Student: The target is an IS110 family transposase from Eggerthellaceae: MNKVDIAPFEVFCGIDVGKTSNHIVALDRYDDKPLINRKVPQEEAEIRAALEEAGDFGLALVIVDQFGAFGRLVVGVAKSMDIPVAHMSPRRFRQVAETYGEDKFDEKDAYILADASRTTPRNIEFVGNRAESMAEIKVLSSRRDDIVEE

The starting design is an 84-residue minibinder: LYYEVDVDDVILSDGKLFVFAYVYEIDPDDPDGEDTPYYPMAFVYDVTDPKAPKFLGALRVTLEIMARAGEKEVLEAILEALNQ

Backbone model:
């Protein structure tokens, strides 16, 4: 099984990464009402404070759908706190989001990340083992011959 | 099979352009399948002459590497791997 085992986790933190801030929705296993639902500036201290609050409710898992220039801070902070990080591919997120209706509101994407992960763990994959990430860069180019695009 | 691509980040460093992306292997008979495989990848171009970019290669990376893509150490390791 190459997907996340969510059985240990009690708090599911969906993080919608943005340019100036992140939106964080923390859900427990069962309730629809979030434990945390707020916008957090792209600042290490603010991100750390929010994740500490999530950890006070139980063992937390952080879920993101992109890294990019703006997601690296939140992921880096989570990893520095030994909070596991999982990823939902952007394509998978778009498919799942269709089941949540068409309403637009600030926390929707973060809520979807948290809720879809706690209900259907095959949607997500752990972000690596921190200790061996550089060793995993090894040449994998043998699989690239039909993927090249300019 | 055919491929779709979602770009995660584009980084310019020392005359090299790094495109970090998710590449999806789409089965045309089941394009919305829940088990569609995807691969994080880095595509690298030499853009020392911006009018004449040269593709240097591509390699699979990990989600951890995607999360660290902005770090100089990661970019240098990618370049080293492409030169082998």
């Amino acid at each position: 099984m190459n997907k996340v085992d969510i059985a240990p986790f009690e708090v599911f933190c969906g993080i919608d990464v943005g340019k100036t801030s992140n939106h964080i929705v923390a859900l427990d296993r069962y309730d629809d009402k979030p434990l945390i639902n707020r916008k957090v500036p792209q600042e290490e201290a603010e991100i750390r404070a929010a994740l500490e609050e999530a950890g006070d409710f139980g063992l937390a898992l952080v879920i993101v759908d992109q890294f990019g220039a703006f997601g690296r801070l939140v992921v880096g902070v989570a990893k520095s706190m030994d909070i596991p990080v999982a990823h939902m591919s952007p394509r998978r997120f778009r498919q799942v989001a269709e089941t949540y209706g068409e309403d637009k509101f600030d926390e929707k994407d973060a809520y979807i990340l948290a809720d879809a992960s706690r209900t259907t763990p095959r949607n997500i994959e752990f972000v690596g083992n921190r200790a061996e990430s550089m060793a995993e860069i090894k040449v994998l180019s043998s699989r690239r011959d039909d993927i090249v695009e300019e | 099979l055919y491929y779709e691509v979602d770009v995660d980040d584009v980084i310019l460093s020392d005359g090299k352009l790094f495109v970090f992306a998710y590449v999806y292997e789409i089965d045309p008979d089941d394009p919305d399948g829940e088990d569609t495989p995807y691969y994080p990848m880095a595509f690298v171009y030499d853009v020392t002459d911006p009018k004449a970019p040269k593709f240097l290669g591509a390699l699979r990376v990990t989600l951890e590497i995607m999360a660290r893509a902005g770090e100089k150490e990661v970019l240098e390791a990618i370049l080293e791997a492409l030169n082998q």

Where do they meet?

Tutor: Every structure and binding verdict here comes from prediction, not measurement. The binder's sheet meets the target around His87 to Arg94, with binder Glu4 and Asp6 forming salt bridges to Arg91 and Arg94. Its first helix lies against target Phe67, Lys79 and the stretch from Val127 to Ile137, while its fourth strand reaches target Leu140.

Student: What does Tyr3Trp/Leu63Tyr/Glu73Val do in the first round?

Tutor: It gives a far poorer predicted binder, so the start remains our reference, the best design so far. The original residues touch target Ile147, His87 and Val127, and Met134, respectively. The variant has no reliable placement, so the cause is unclear.

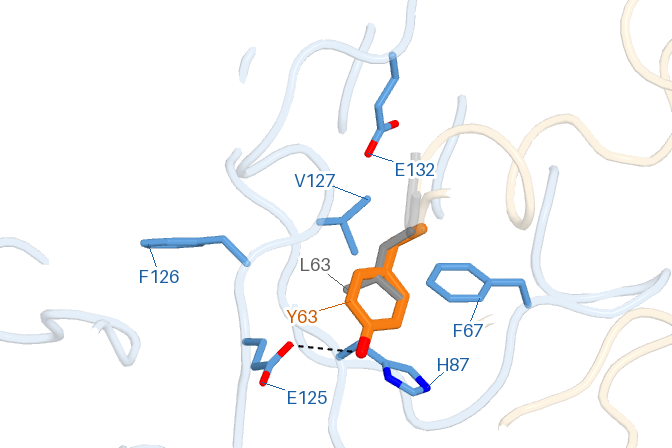
Leu63Tyr near target His87 and Val127, with the old side chain gray, the new one orange and target residues blue. The close-ups each come from a single predicted structure, whose polar contacts are dashed; the text follows the consensus of the predictions, so the two can differ.

Student: And Gly57Tyr/Leu63Ile/Glu64Val?

Tutor: That is expected to hurt. Binder position 57 makes no steady contact either way, and Ile63 keeps leucine's partners while adding target Phe67. Val64, in the first helix, loses the salt bridge to target Lys79 and much of its packing, a plausible but unisolated cause.

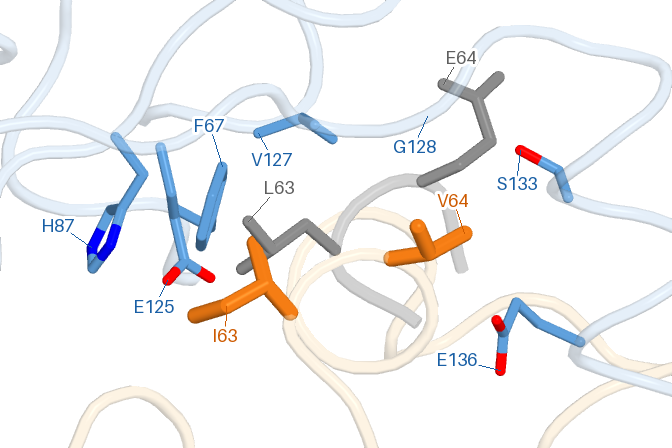
Glu64Val and Leu63Ile with target Phe67, His87, Val127 and Ser133.

Student: How about Glu4Tyr/Asp6Ser/Leu59Ala?

Tutor: It is predicted to be strongly deleterious, and no dependable pose emerges. Binder Leu59 only grazes target Ile137, so removing both first-strand acids that pair with target Arg91 and Arg94 seems the likelier problem.

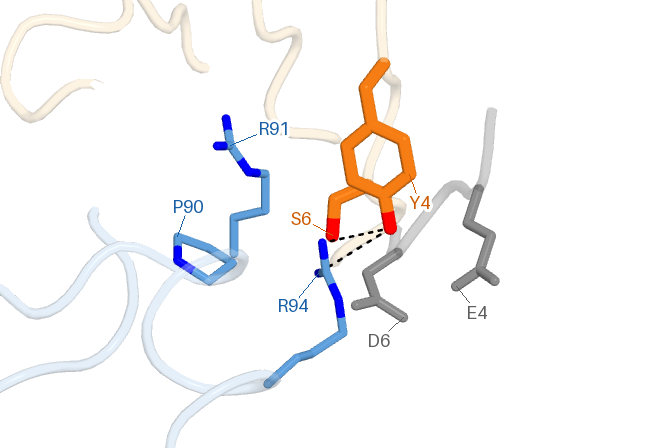
Asp6Ser and Glu4Tyr beside target Pro90, Arg91 and Arg94.

Student: What happens with Ala58Val?

Tutor: It is a better predicted binder and becomes the reference. In the fourth strand, alanine just brushes target Arg144, whereas valine packs against target Leu140 and Ser141 and forms backbone hydrogen bonds with both. Binder Leu56 also gains a backbone bond to target Arg143. Valine favors extended backbones, which may encourage this pairing.

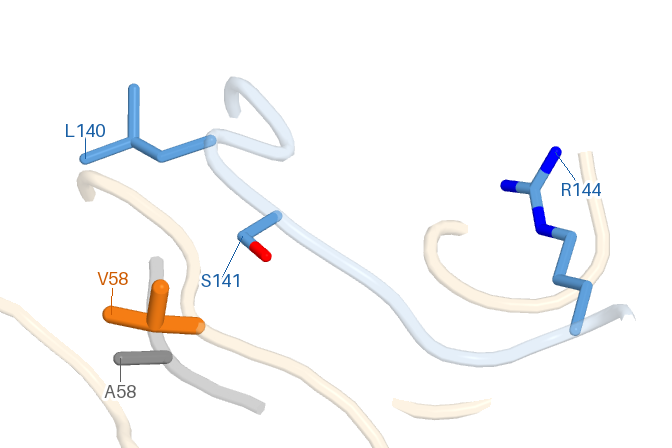
Ala58Val with target Leu140, Ser141 and Arg144.

Student: What about Asp8Leu/Ala69Met/Gln84Arg?

Tutor: This is expected to hurt badly. In the first strand, Leu8 cannot reproduce aspartate's hydrogen bonds to the backbone of target Phe67 and Gly68, and nearby salt bridges to target Arg72 and Arg94 disappear. Binder Met69 makes only glancing contact, and terminal Arg84 loses a backbone bond to target Arg144. The blame could be shared.

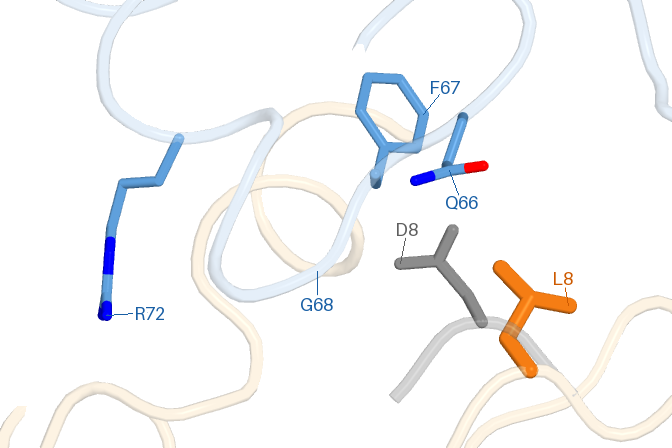
Asp8Leu near target Phe67, Gly68 and Arg72.

Student: And Glu34Pro/Gly57Met/Arg68Phe?

Tutor: It is predicted to be beneficial, and all three mutations carry forward. Where the first helix's Arg68 hardly reaches the target, Phe68 lies against its Arg72, Val75, Gly76, Lys79 and Arg130. A ring may suit the hydrocarbon stems of these basic residues better than another positive charge does. Binder Met57 adds packing with target Ser142, while loop residue Pro34 gives up salt bridges to target Arg92 and Arg122. No single mutation can take the credit.

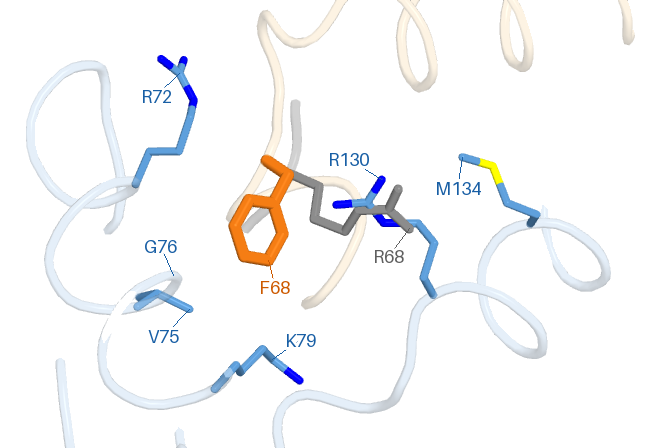
Arg68Phe among target Arg72, Val75, Gly76, Lys79 and Arg130.

Student: How does Ala69Val fare?

Tutor: It is a poorer predicted binder. This loop position skims target Arg72 either way, but binder Asp8 loses its hold on target Phe67. The effect may be indirect, since the local contact does not explain it.

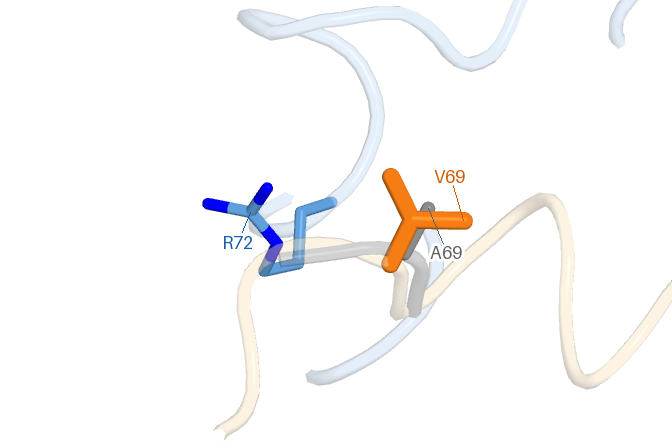
Ala69Val beside target Arg72.

Student: What does Tyr24Phe do?

Tutor: It is expected to hurt. The second-strand ring still rests on target Ser89 and Arg91, but the hydrogen bond to Arg91's backbone goes, suggesting that the hydroxyl matters. Binder Tyr38 also loses packing with target His87.

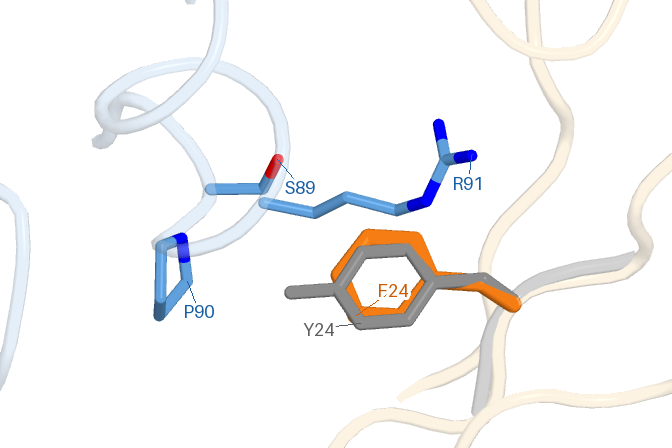
Tyr24Phe with target Ser89, Pro90 and Arg91.

Student: And Asp8Asn/Leu59Ala/Ile65Leu?

Tutor: This is expected to help, and it becomes the reference. In the first helix, Leu65 keeps target Ser133 and Met134 and adds Ile137, perhaps fitting that hydrophobic surface better. Binder Tyr38 switches its hydrogen bond from target His87 to Glu125. Yet Asn8 loses the bonds to target Phe67 and Gly68, and Ala59 loosens contact with target Val139, so the gain belongs to the combination.

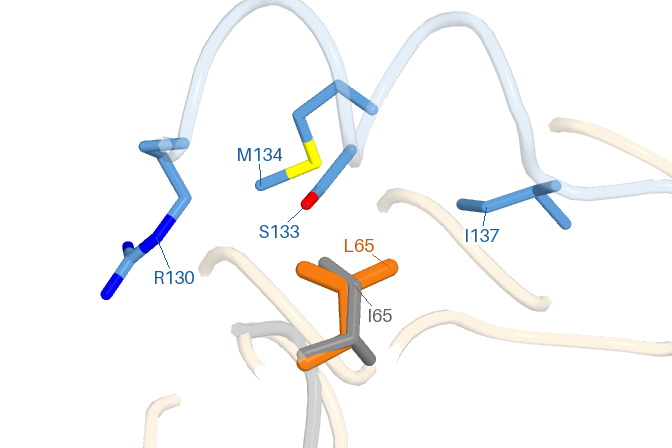
Ile65Leu near target Ser133, Met134 and Ile137.

Student: What of Glu4Lys/Lys54Val/Ala59Thr?

Tutor: It is predicted to be deleterious. Binder Lys4 replaces a salt bridge to target Arg91 with two neighboring positive charges. In the fourth strand, Val54 gains packing with target Arg143, and Thr59 with target Ile137 and Val139. Repulsion may contribute, but these mutations are not separated here.

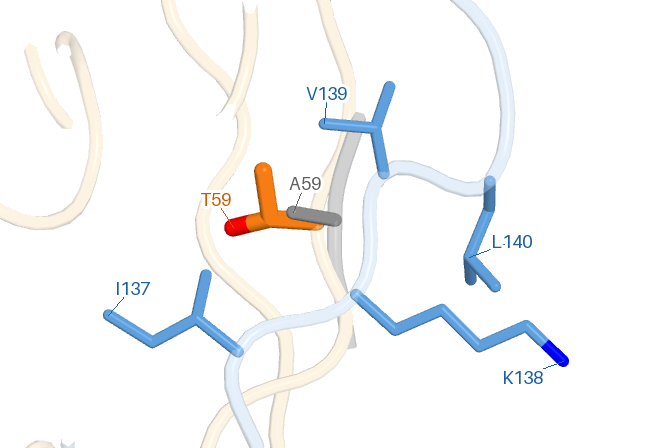
Ala59Thr with target Ile137, Lys138, Val139 and Leu140.

Student: How about Glu64Thr/Glu71Trp/Ile78Arg?

Tutor: The result is a much poorer predicted binder, with no trustworthy pose. In the reference, binder Glu64 pairs with target Lys79 and Arg130, loop residue Glu71 also pairs with Arg130, and second-helix Ile78 grazes target Ile137. Removing two acids and adding an arginine probably suits this basic patch badly.

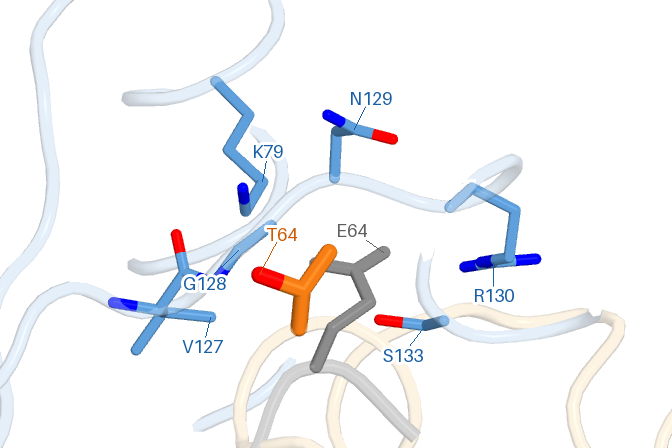
Glu64Thr laid onto the reference pose, near target Lys79, Arg130 and Ser133.

Student: And Ile26Leu?

Tutor: It is predicted to be neutral, so the reference stays. Both isomers rest against target Arg91 from the second strand. New links from binder Asp32 to target Arg91 and Gln95 bring no evident advantage.

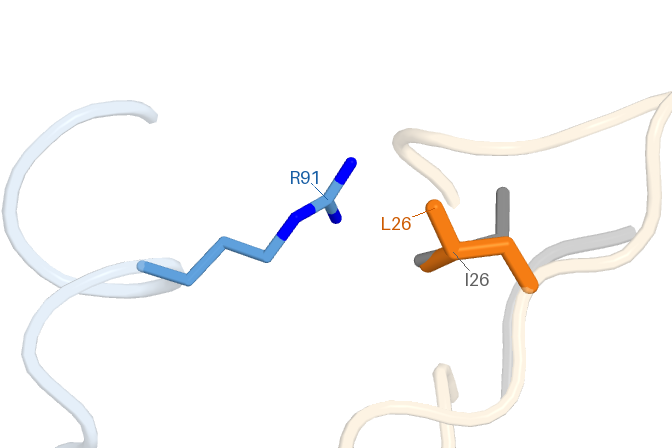
Ile26Leu beside target Arg91.

Student: What happens with Phe55Arg/Leu56Phe/Phe68Met?

Tutor: That is expected to hurt greatly. Binder Met68 keeps target Arg72 and Val75 but loses Gly76, Lys79 and Arg130. In the fourth strand, Arg55 trades packing with target Ser141 and Ser142 for a hydrogen bond to Arg143, while Phe56 loses its backbone pairing with Arg143 and touches target Ile147. Two parts of the interface seem to weaken together.

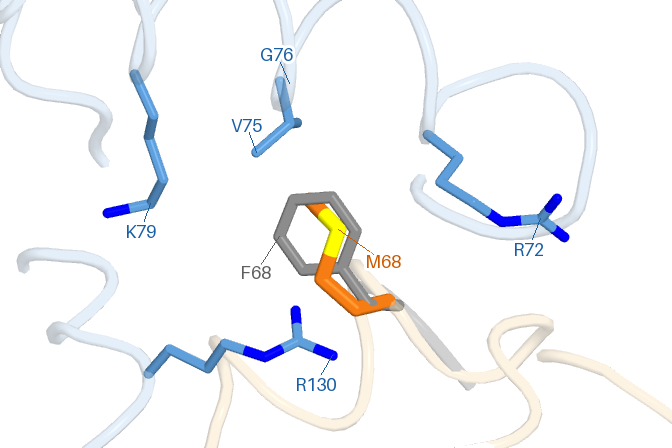
Phe68Met among target Arg72, Val75, Gly76, Lys79 and Arg130.

Student: What about Phe55Tyr?

Tutor: Predicted binding is about the same, and the mutation is not kept. Tyrosine still touches target Ser142 and now hydrogen bonds to Ser141. Those bonds may merely repay the cost of taking the hydroxyl out of water.

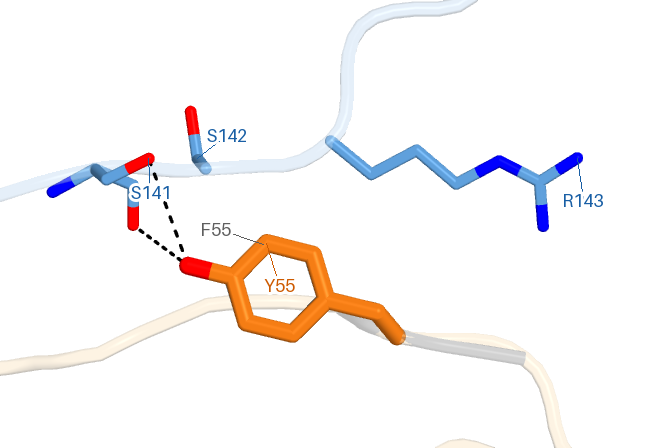
Phe55Tyr with target Ser141, Ser142 and Arg143.

Student: And Pro34Leu/Gly70Ala/Glu73Ala?

Tutor: This round is predicted to be neutral, leaving the reference unchanged. Loop residue Leu34 packs more closely against target Arg92 and Arg122, and Ala70, like glycine, only brushes target Arg72. Second-helix Ala73 loses the salt bridge to target Arg130 and most contact with Met134. Gains and losses may cancel.

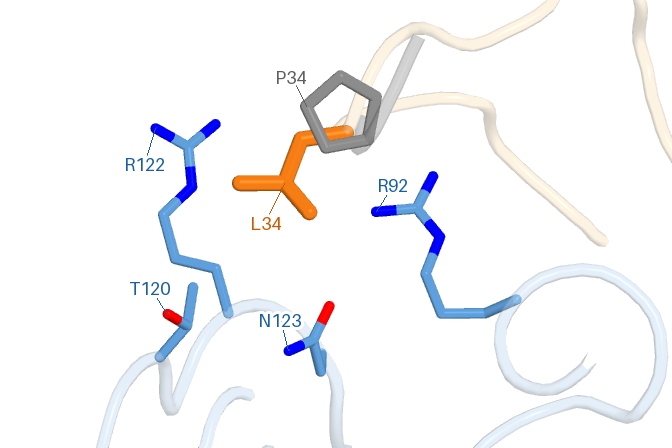
Pro34Leu near target Arg92 and Arg122.

Student: How does Leu56His/Ala59Asn/Glu64Pro fare?

Tutor: It is a far poorer predicted binder and cannot be placed with confidence. Pro64 removes the acid that pairs with target Lys79 and Arg130, and may distort the helix. The other mutations put polar side chains in the strand running along target Ile137 to Arg143. Any of them could contribute.

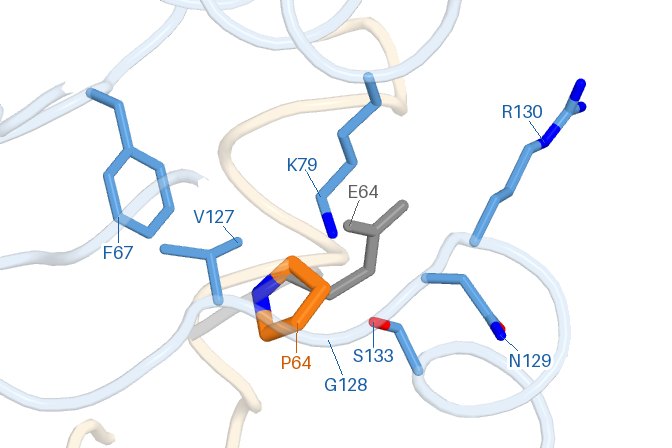
Glu64Pro with target Lys79, Arg130 and Ser133.

Student: What does Ala59Thr do alone?

Tutor: It is predicted to be strongly deleterious. Alanine lightly touches target Ile137 through Leu140, whereas threonine brushes only Leu140 and Ser141. That shift hardly explains so large a loss, particularly as the earlier combination containing Thr59 suffers less. It does warn against blaming that round entirely on Glu4Lys.

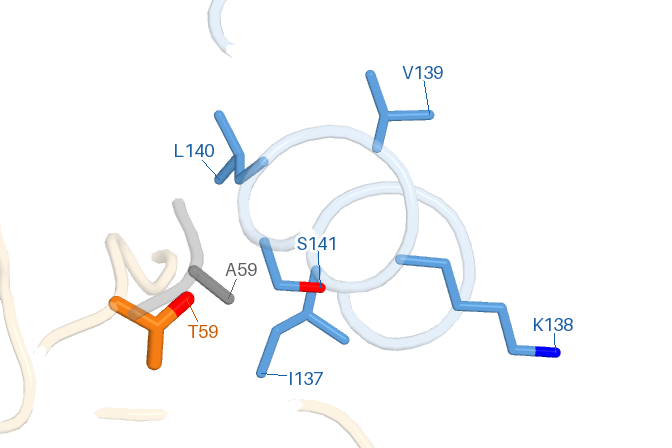
Ala59Thr alongside target Ile137 through Ser141.

Student: And Thr36Ser?

Tutor: It is expected to make little difference and is not adopted. This loop position swaps a faint contact with target Arg91 for one with Arg92, which suggests it is peripheral.

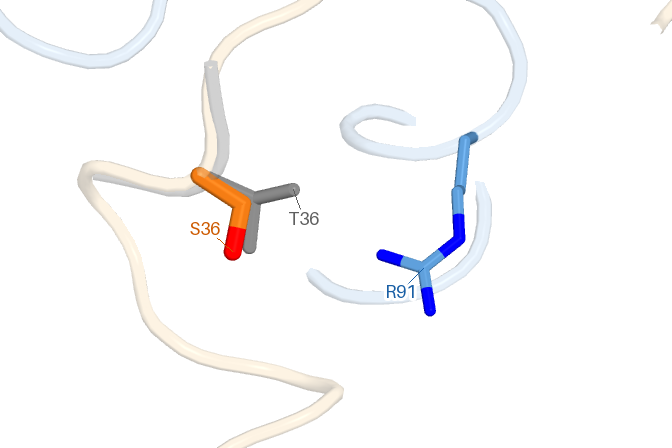
Thr36Ser near target Arg91.

Student: Which design is best overall?

Tutor: The one carrying Asp8Asn/Glu34Pro/Gly57Met/Ala58Val/Leu59Ala/Ile65Leu/Arg68Phe, a far better predicted binder than the start, with a confidently modelled interface: LYYEVDVNDVILSDGKLFVFAYVYEIDPDDPDGPDTPYYPMAFVYDVTDPKAPKFLMVARVTLELMAFAGEKEVLEAILEALNQ

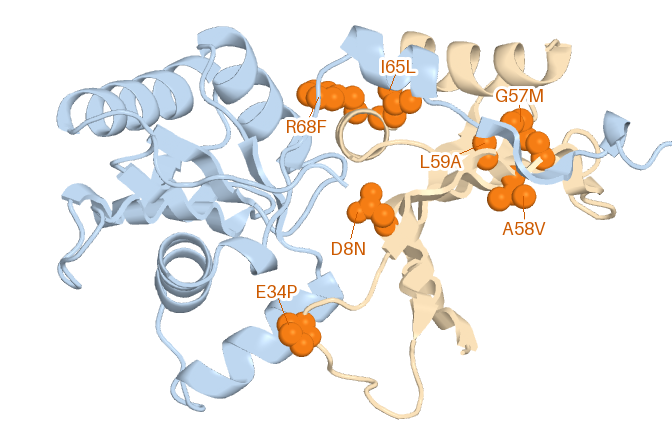
The final complex, with the target pale blue, the binder pale orange and side chains that differ from the start as orange spheres.

Student: So what does this target want from a binder?

Tutor: The predictions favor a fourth strand whose backbone pairs with target Lys138 to Arg143, with valine at binder position 58, alanine rather than threonine at 59, and an aromatic ring at 55.

They also favor hydrophobic packing from the first helix, with Phe68 against target Val75 and its basic neighbors, and Leu65 against target Met134 and Ile137, though both are supported only in combinations. Acids should face the target's positive charges: binder Glu4 toward Arg91, and binder Glu64 toward Lys79 and Arg130. Binder Tyr24 should keep its hydroxyl for the target's Arg91 backbone.

The predictions argue against combinations that remove or reverse those acids or disturb the strand pairing, and against valine at binder position 69. Binder positions 26 and 36 tolerate conservative changes, but extra contacts alone do not guarantee better predicted binding.